Our target was the damage-inducible protein YebG, from Gammaproteobacteria.

Target sequence: MAVTALYFSDRDGQDMALKNPDKMLFTTKAEADARDKMLELSEEIMVFLQRRVDNLPDELAEQCALAIAEERDLFQKALKKPELLNEDAE

Starting nanobody, numbered sequentially: EVQLVESGGGLVQAGGSLRLSCAASGRDLSIFLMGWFRQAPGKERTFVARITGSSGSTYYADSVKGRFTISRDNAKNTVYLQMNSLKPEDTAIYYCAAANFGLGLLKYQYWGQGTQVTVSS

A model of the two together, with the target as the first chain:
Amino acid sequence: MAVTALYFSDRDGQDMALKNPDKMLFTTKAEADARDKMLELSEEIMVFLQRRVDNLPDELAEQCALAIAEERDLFQKALKKPELLNEDAE
Amino acid sequence: EVQLVESGGGLVQAGGSLRLSCAASGRDLSIFLMGWFRQAPGKERTFVARITGSSGSTYYADSVKGRFTISRDNAKNTVYLQMNSLKPEDTAIYYCAAANFGLGLLKYQYWGQGTQVTVSS
């Protein structure tokens, strides 16, 4: 008999993870931890942006924060090589 | 799955101070973006302040900046709103709320019942 564990970030919560399995349920703890840390970072980026960009609506601030946080490694590399952010990659 | 209960509202003279509390049960507040909102009679609910779960970074509406302070006490699972230099236009029902992130639709999913603040001139 085999048992499979599924993992989710507490920041998403069980109900949301079950409703959005493609994005919020993972077969490894490492993937769930990575999403949890991405959400933690996005929360801080949202507040950072709103403090510095006048008239930035909440929805746009969150969308921008998520887009940046989801690409954390790319943004880190881009500090040395900015053209990486916009390379033609599909 | 989380319940939020506000307290600390009341009647205060203009220039006075009040401290609101938002106690949570069911889930740890440290994983949520927490906020305070208010609704004046006949008006729509508006944003007052928010605090991040991770580091406690804060953001305020222009109308309250410098007068209000949002804070949290994770040991008590409680968020606070310290309101100083109160004005009659601060009169409203104040709501505590917790937001889920993750779908690009900032959504405060959990709300308290509200606590009335009345500032007399």

Every structure here was computed, and each mutation's effect was inferred from the predicted interface rather than measured.

We began with Gly53→Glu + Gly56→Gln in the binder's CDR2, and the predicted effect was strongly negative. Gly53's backbone had hydrogen-bonded to target Glu43, while Gly56 only grazed Glu44. The mutant could not be placed reliably, perhaps because of added bulk or acid facing acid. The starting design remained our template.

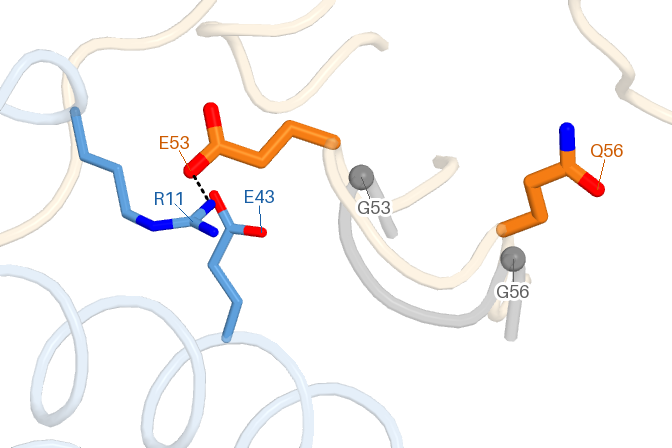
Gly53→Glu + Gly56→Gln near target Arg11 and Glu43, with old side chains gray, new ones orange and target residues blue. Here and below, any dashes link polar atoms that lie close in one sampled model; the discussion ignores those that don't recur across predictions.

In CDR3, Asn100→Leu + Leu103→Ser made no real difference to predicted binding. Position 100 was peripheral either way. Ser103 gave up leucine's contacts with target Met16, Asn20 and Met24, suggesting that these were dispensable. We kept the template.

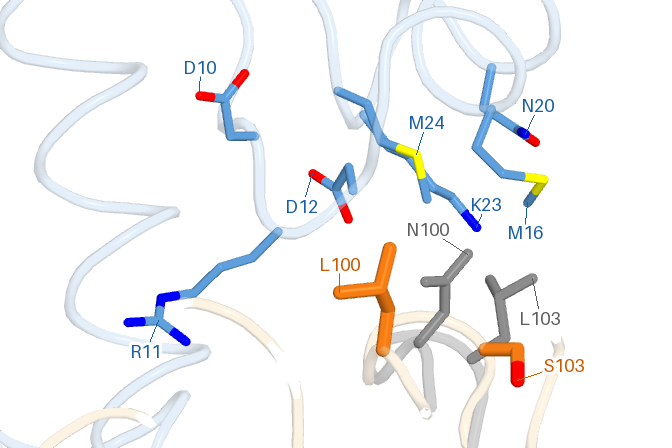
Asn100→Leu + Leu103→Ser beside target Arg11, Met16, Asn20 and Met24.

Ser54→Arg + Phe101→Ala was also neutral in the model, and was not retained. In CDR2, Arg54 traded a hydrogen bond to target Glu44 for a salt bridge with Glu40. In CDR3, Ala101 left the phenylalanine's site on target Ser42, Glu43, Met46 and Glu62 for Leu39 and Arg11's backbone. Binder Leu105 picked up Ser42 and Met46, possibly compensating.

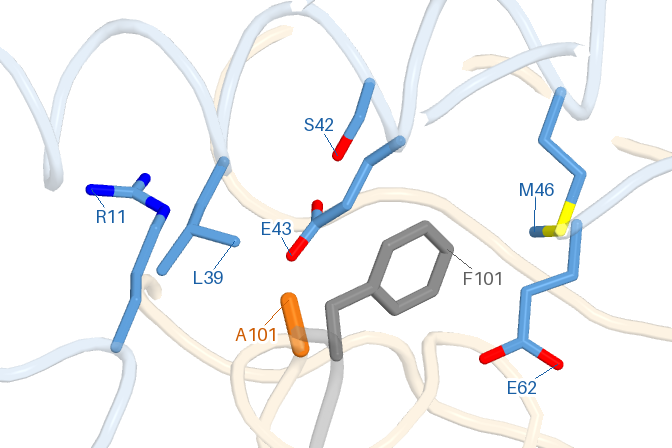
Phe101→Ala with target Arg11, Leu39, Ser42 and Met46.

With Thr52→Ser + Phe101→Asp, the model found binding far less likely. CDR2's Thr52 had rested against target Glu43, Glu44 and Val47, hydrogen-bonding to Glu44. No dependable pose emerged, but serine lacks threonine's methyl, and aspartate would bring negative charge toward target Glu43 and Glu62. We dropped both.

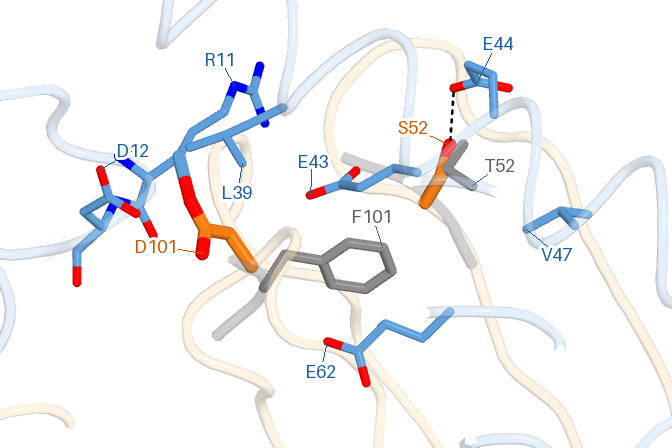
Thr52→Ser + Phe101→Asp near target Glu43, Val47 and Glu62.

Ile31→Glu + Thr52→Asn had a large negative predicted effect and was discarded. Again the model could not settle on a pose. CDR1's Ile31 had lain against target Asp10, which might repel a glutamate, although losing Thr52 could equally be responsible.

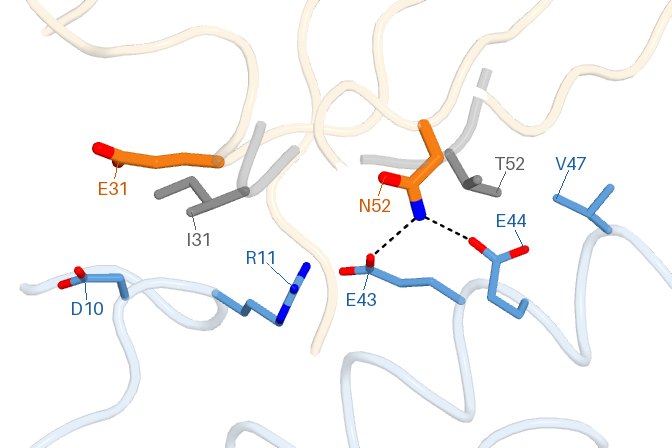
Ile31→Glu + Thr52→Asn near target Asp10, Glu44 and Val47.

Next came Ser30→His + Ile31→Leu in CDR1, and by the model this design was more likely to bind. His30, like serine, only brushed target Arg11. Leu31 stayed against Asp10 but lost the backbone hydrogen bond to Arg11. These contacts did not explain the gain. This became the template.

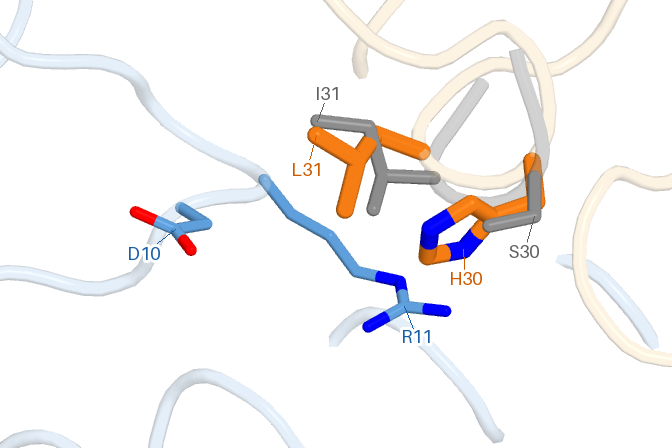
Ser30→His + Ile31→Leu beside target Asp10 and Arg11.

For Leu31→Asn + Leu33→Ala, also in CDR1, the prediction was sharply negative. Asn31 made hydrogen bonds to target Asp10 and Arg11, but Ala33 lost leucine's packing and backbone bond to Glu43. Binder Thr52 also left Val47, so the new polar contacts apparently could not offset a looser fit. The template stood.

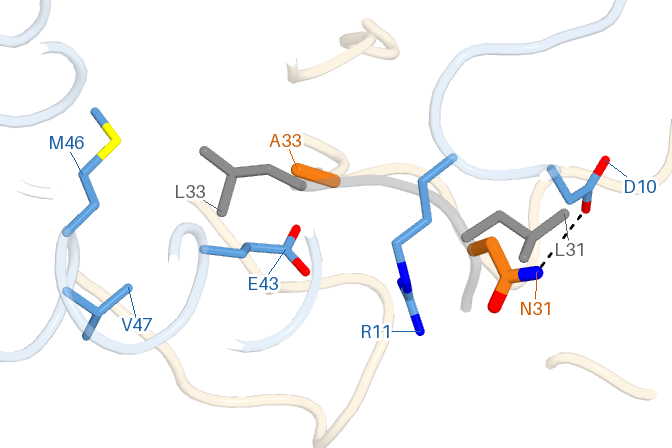
Leu31→Asn + Leu33→Ala with target Asp10, Arg11 and Glu43.

Tyr59→Phe + Leu106→Phe made binding more likely in the model. CDR2's Phe59 lay against target Gln50 and Arg51 just as tyrosine had, and CDR3's Phe106 kept leucine's contacts with Met46, Asp58 and Glu62. Nearby, binder Gly102 and Gly104 gained backbone hydrogen bonds to Glu62, and Gly104 to Gln63, while Gly102 released Arg35. The larger ring may have seated the loop better. We carried both mutations forward.

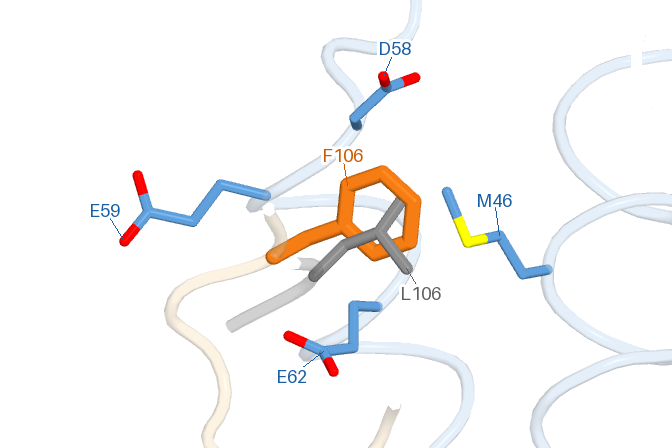
Leu106→Phe against target Met46, Asp58 and Glu62.

The predicted effect of Thr52→Val + Ser54→Pro in CDR2 was negative. Valine preserved threonine's shape and its contact with target Val47, but had no hydroxyl for Glu44. Proline, which cannot donate hydrogen bonds, lost serine's bonds to Glu43 and Glu44. These acids probably needed their partners, and we kept the template.

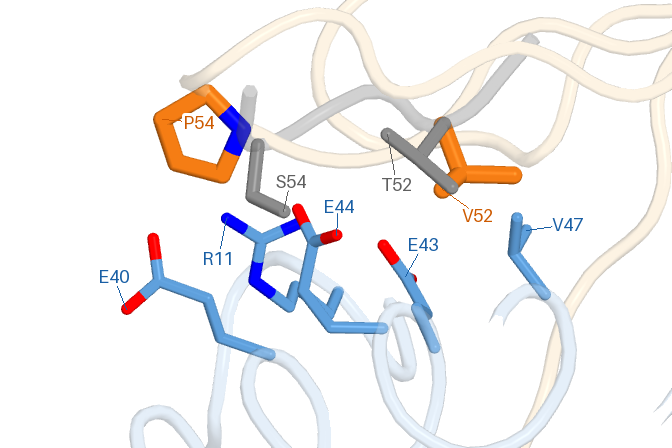
Thr52→Val + Ser54→Pro facing target Glu40, Glu43, Glu44 and Val47.

Phe101→Leu + Leu105→Lys in CDR3 gave a positive predicted effect. Leu101 still touched target Ser42, Glu43, Met46 and Glu62, losing only Leu66. Lys105 retained the backbone bond to Glu62. Its positive charge might suit this acidic surface, but no salt bridge appeared, so the cause stayed uncertain. This was our new template.

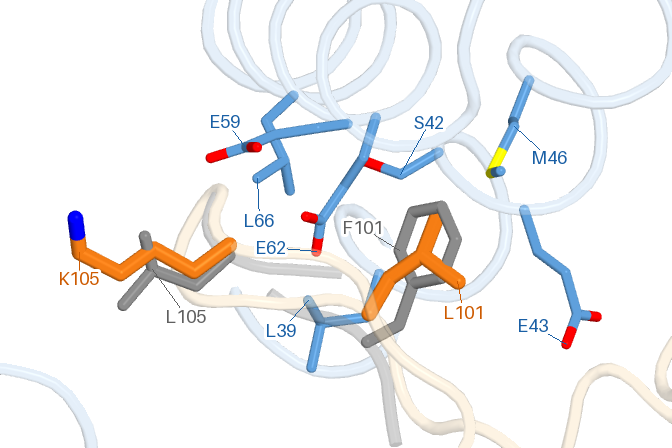
Phe101→Leu + Leu105→Lys near target Met46, Glu62 and Leu66.

Ser55→Gly + Ser57→Gly left the modelled likelihood of binding essentially unchanged. Both CDR2 serines had hydrogen-bonded to target Glu44. Gly55 lost contact, while Gly57 bonded through its backbone instead, so these hydroxyls seemed expendable. The template was unchanged.

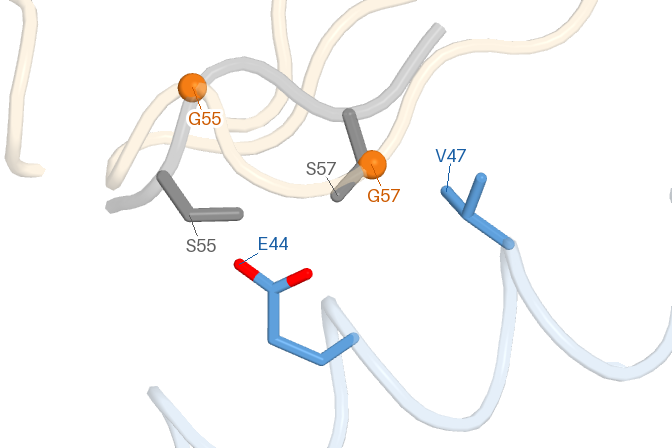
Ser55→Gly + Ser57→Gly beside target Glu44 and Val47.

After Leu103→Ile + Phe106→Thr in CDR3, the model judged binding less likely. Ile103 added target Met16 to its contact with Met24, but the small Thr106 lost Met46 and Asp58. Binder Gly104 also let go of Glu62 and Gln63, suggesting a less well-seated loop. Neither mutation was kept.

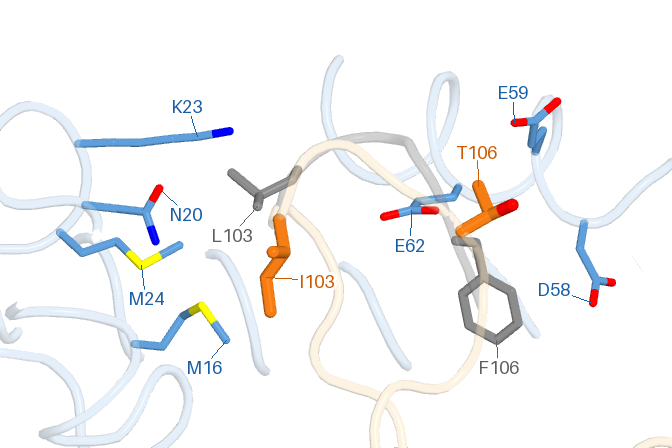
Leu103→Ile + Phe106→Thr with target Met16, Met24, Asp58 and Glu62.

Phe59→Tyr + Phe106→Leu restored two original residues, and the predicted effect was strongly negative. Each kept its target partners, but binder Gly104 lost its backbone bond to target Glu62, a modest change for so large a drop. The phenylalanines stayed.

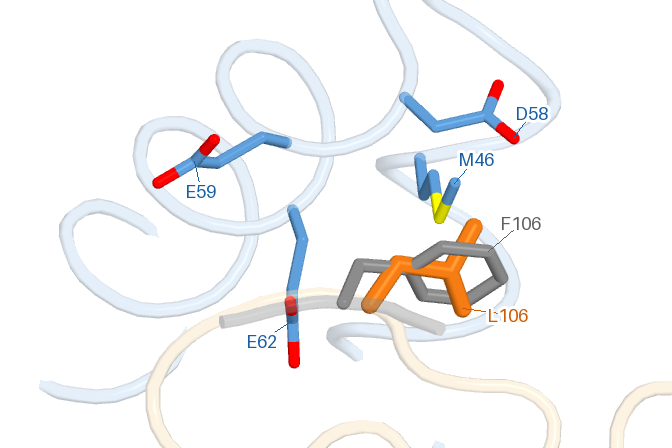
Phe106→Leu against target Met46, Asp58 and Glu62.

Leu33→Arg + Gly102→Tyr was much less likely to bind, by the model. CDR1's Arg33 formed a salt bridge with target Glu62 but abandoned Glu43 and Met46. CDR3's Tyr102 reached Met16 and Met24, losing glycine's backbone bond to Glu62. Binder Leu101 also slipped off Ser42 and Met46, so the added bulk may have disturbed the central packing. We set this pair aside.

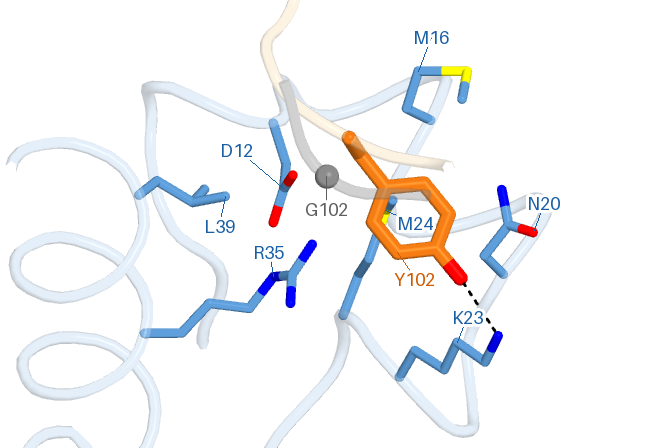
Gly102→Tyr near target Met16, Met24 and Arg35.

Leu31→Tyr + Thr52→Gln produced a steep fall in predicted binding. Tyr31 gained a hydrogen bond to target Asp10, and Gln52 one to Glu43. However, Gln52 lost Glu44 and Val47, and the backbones of binder Leu33 and Gly53 released Glu43. The longer side chains probably displaced their neighbors, and the template stood.

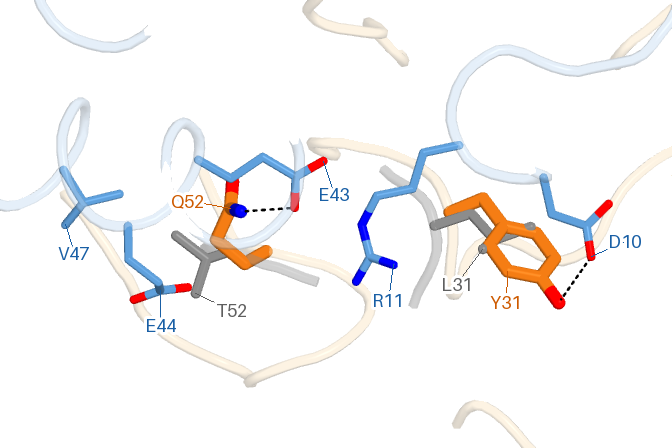
Leu31→Tyr + Thr52→Gln with target Asp10, Glu43, Glu44 and Val47.

For Phe106→Leu + Gln109→Glu in CDR3, the predicted effect was negative, and we kept the template. Position 109 had no stable target contact before or after. Leu106 retained its partners, but binder Leu101 lost target Met46. This again pointed toward phenylalanine at 106, although extra negative charge could have contributed.

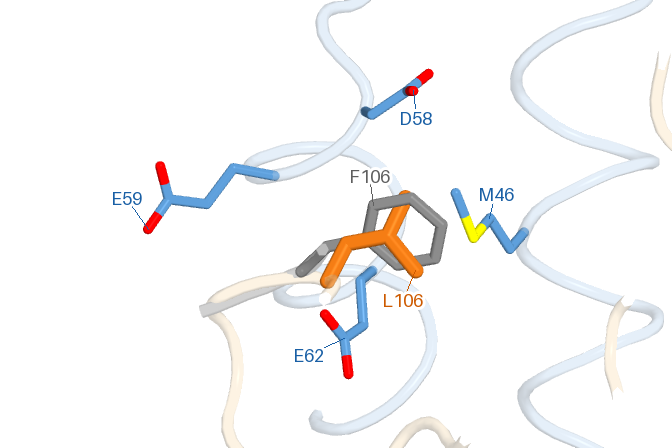
Phe106→Leu beside target Met46, Asp58, Glu59 and Glu62.

The best design therefore carried Ser30→His + Ile31→Leu + Tyr59→Phe + Phe101→Leu + Leu105→Lys + Leu106→Phe. Its interface was confidently modelled, and it was predicted to be far more likely to bind than the starting nanobody.

Final sequence: EVQLVESGGGLVQAGGSLRLSCAASGRDLHLFLMGWFRQAPGKERTFVARITGSSGSTFYADSVKGRFTISRDNAKNTVYLQMNSLKPEDTAIYYCAAANLGLGKFKYQYWGQGTQVTVSS

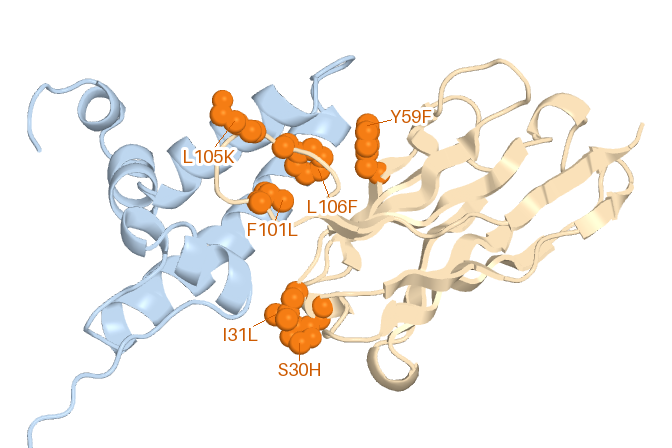
The final complex, with the target pale blue, the binder pale orange and side chains that differ from the start as orange spheres.

So what did this target want? Mutations always came in pairs, so individual preferences remained inferences. The predictions favored hydrophobic side chains around target Met46: leucine at binder positions 33 and 101, and phenylalanine at 106. They also favored Leu31 against target Asp10 and Phe59 against Gln50 and Arg51.

The target's acids were best met by short polar side chains and backbone hydrogen bonds. Binder Thr52, Gly53 and Ser54 served target Glu43 and Glu44, with threonine supplying both a hydroxyl and a methyl, and every design replacing it fared worse. CDR3's backbone, including Gly102 and Gly104, held target Glu62 and Gln63, while binder Arg50 paired with Asp58. Positions 55, 57, 100 and 103 looked more forgiving.

The predictions argued against adding acids near this acidic surface, putting bulk at binder positions 53 or 102, shrinking 106, and trading the packing of Leu33 or Thr52 for a new hydrogen bond or salt bridge.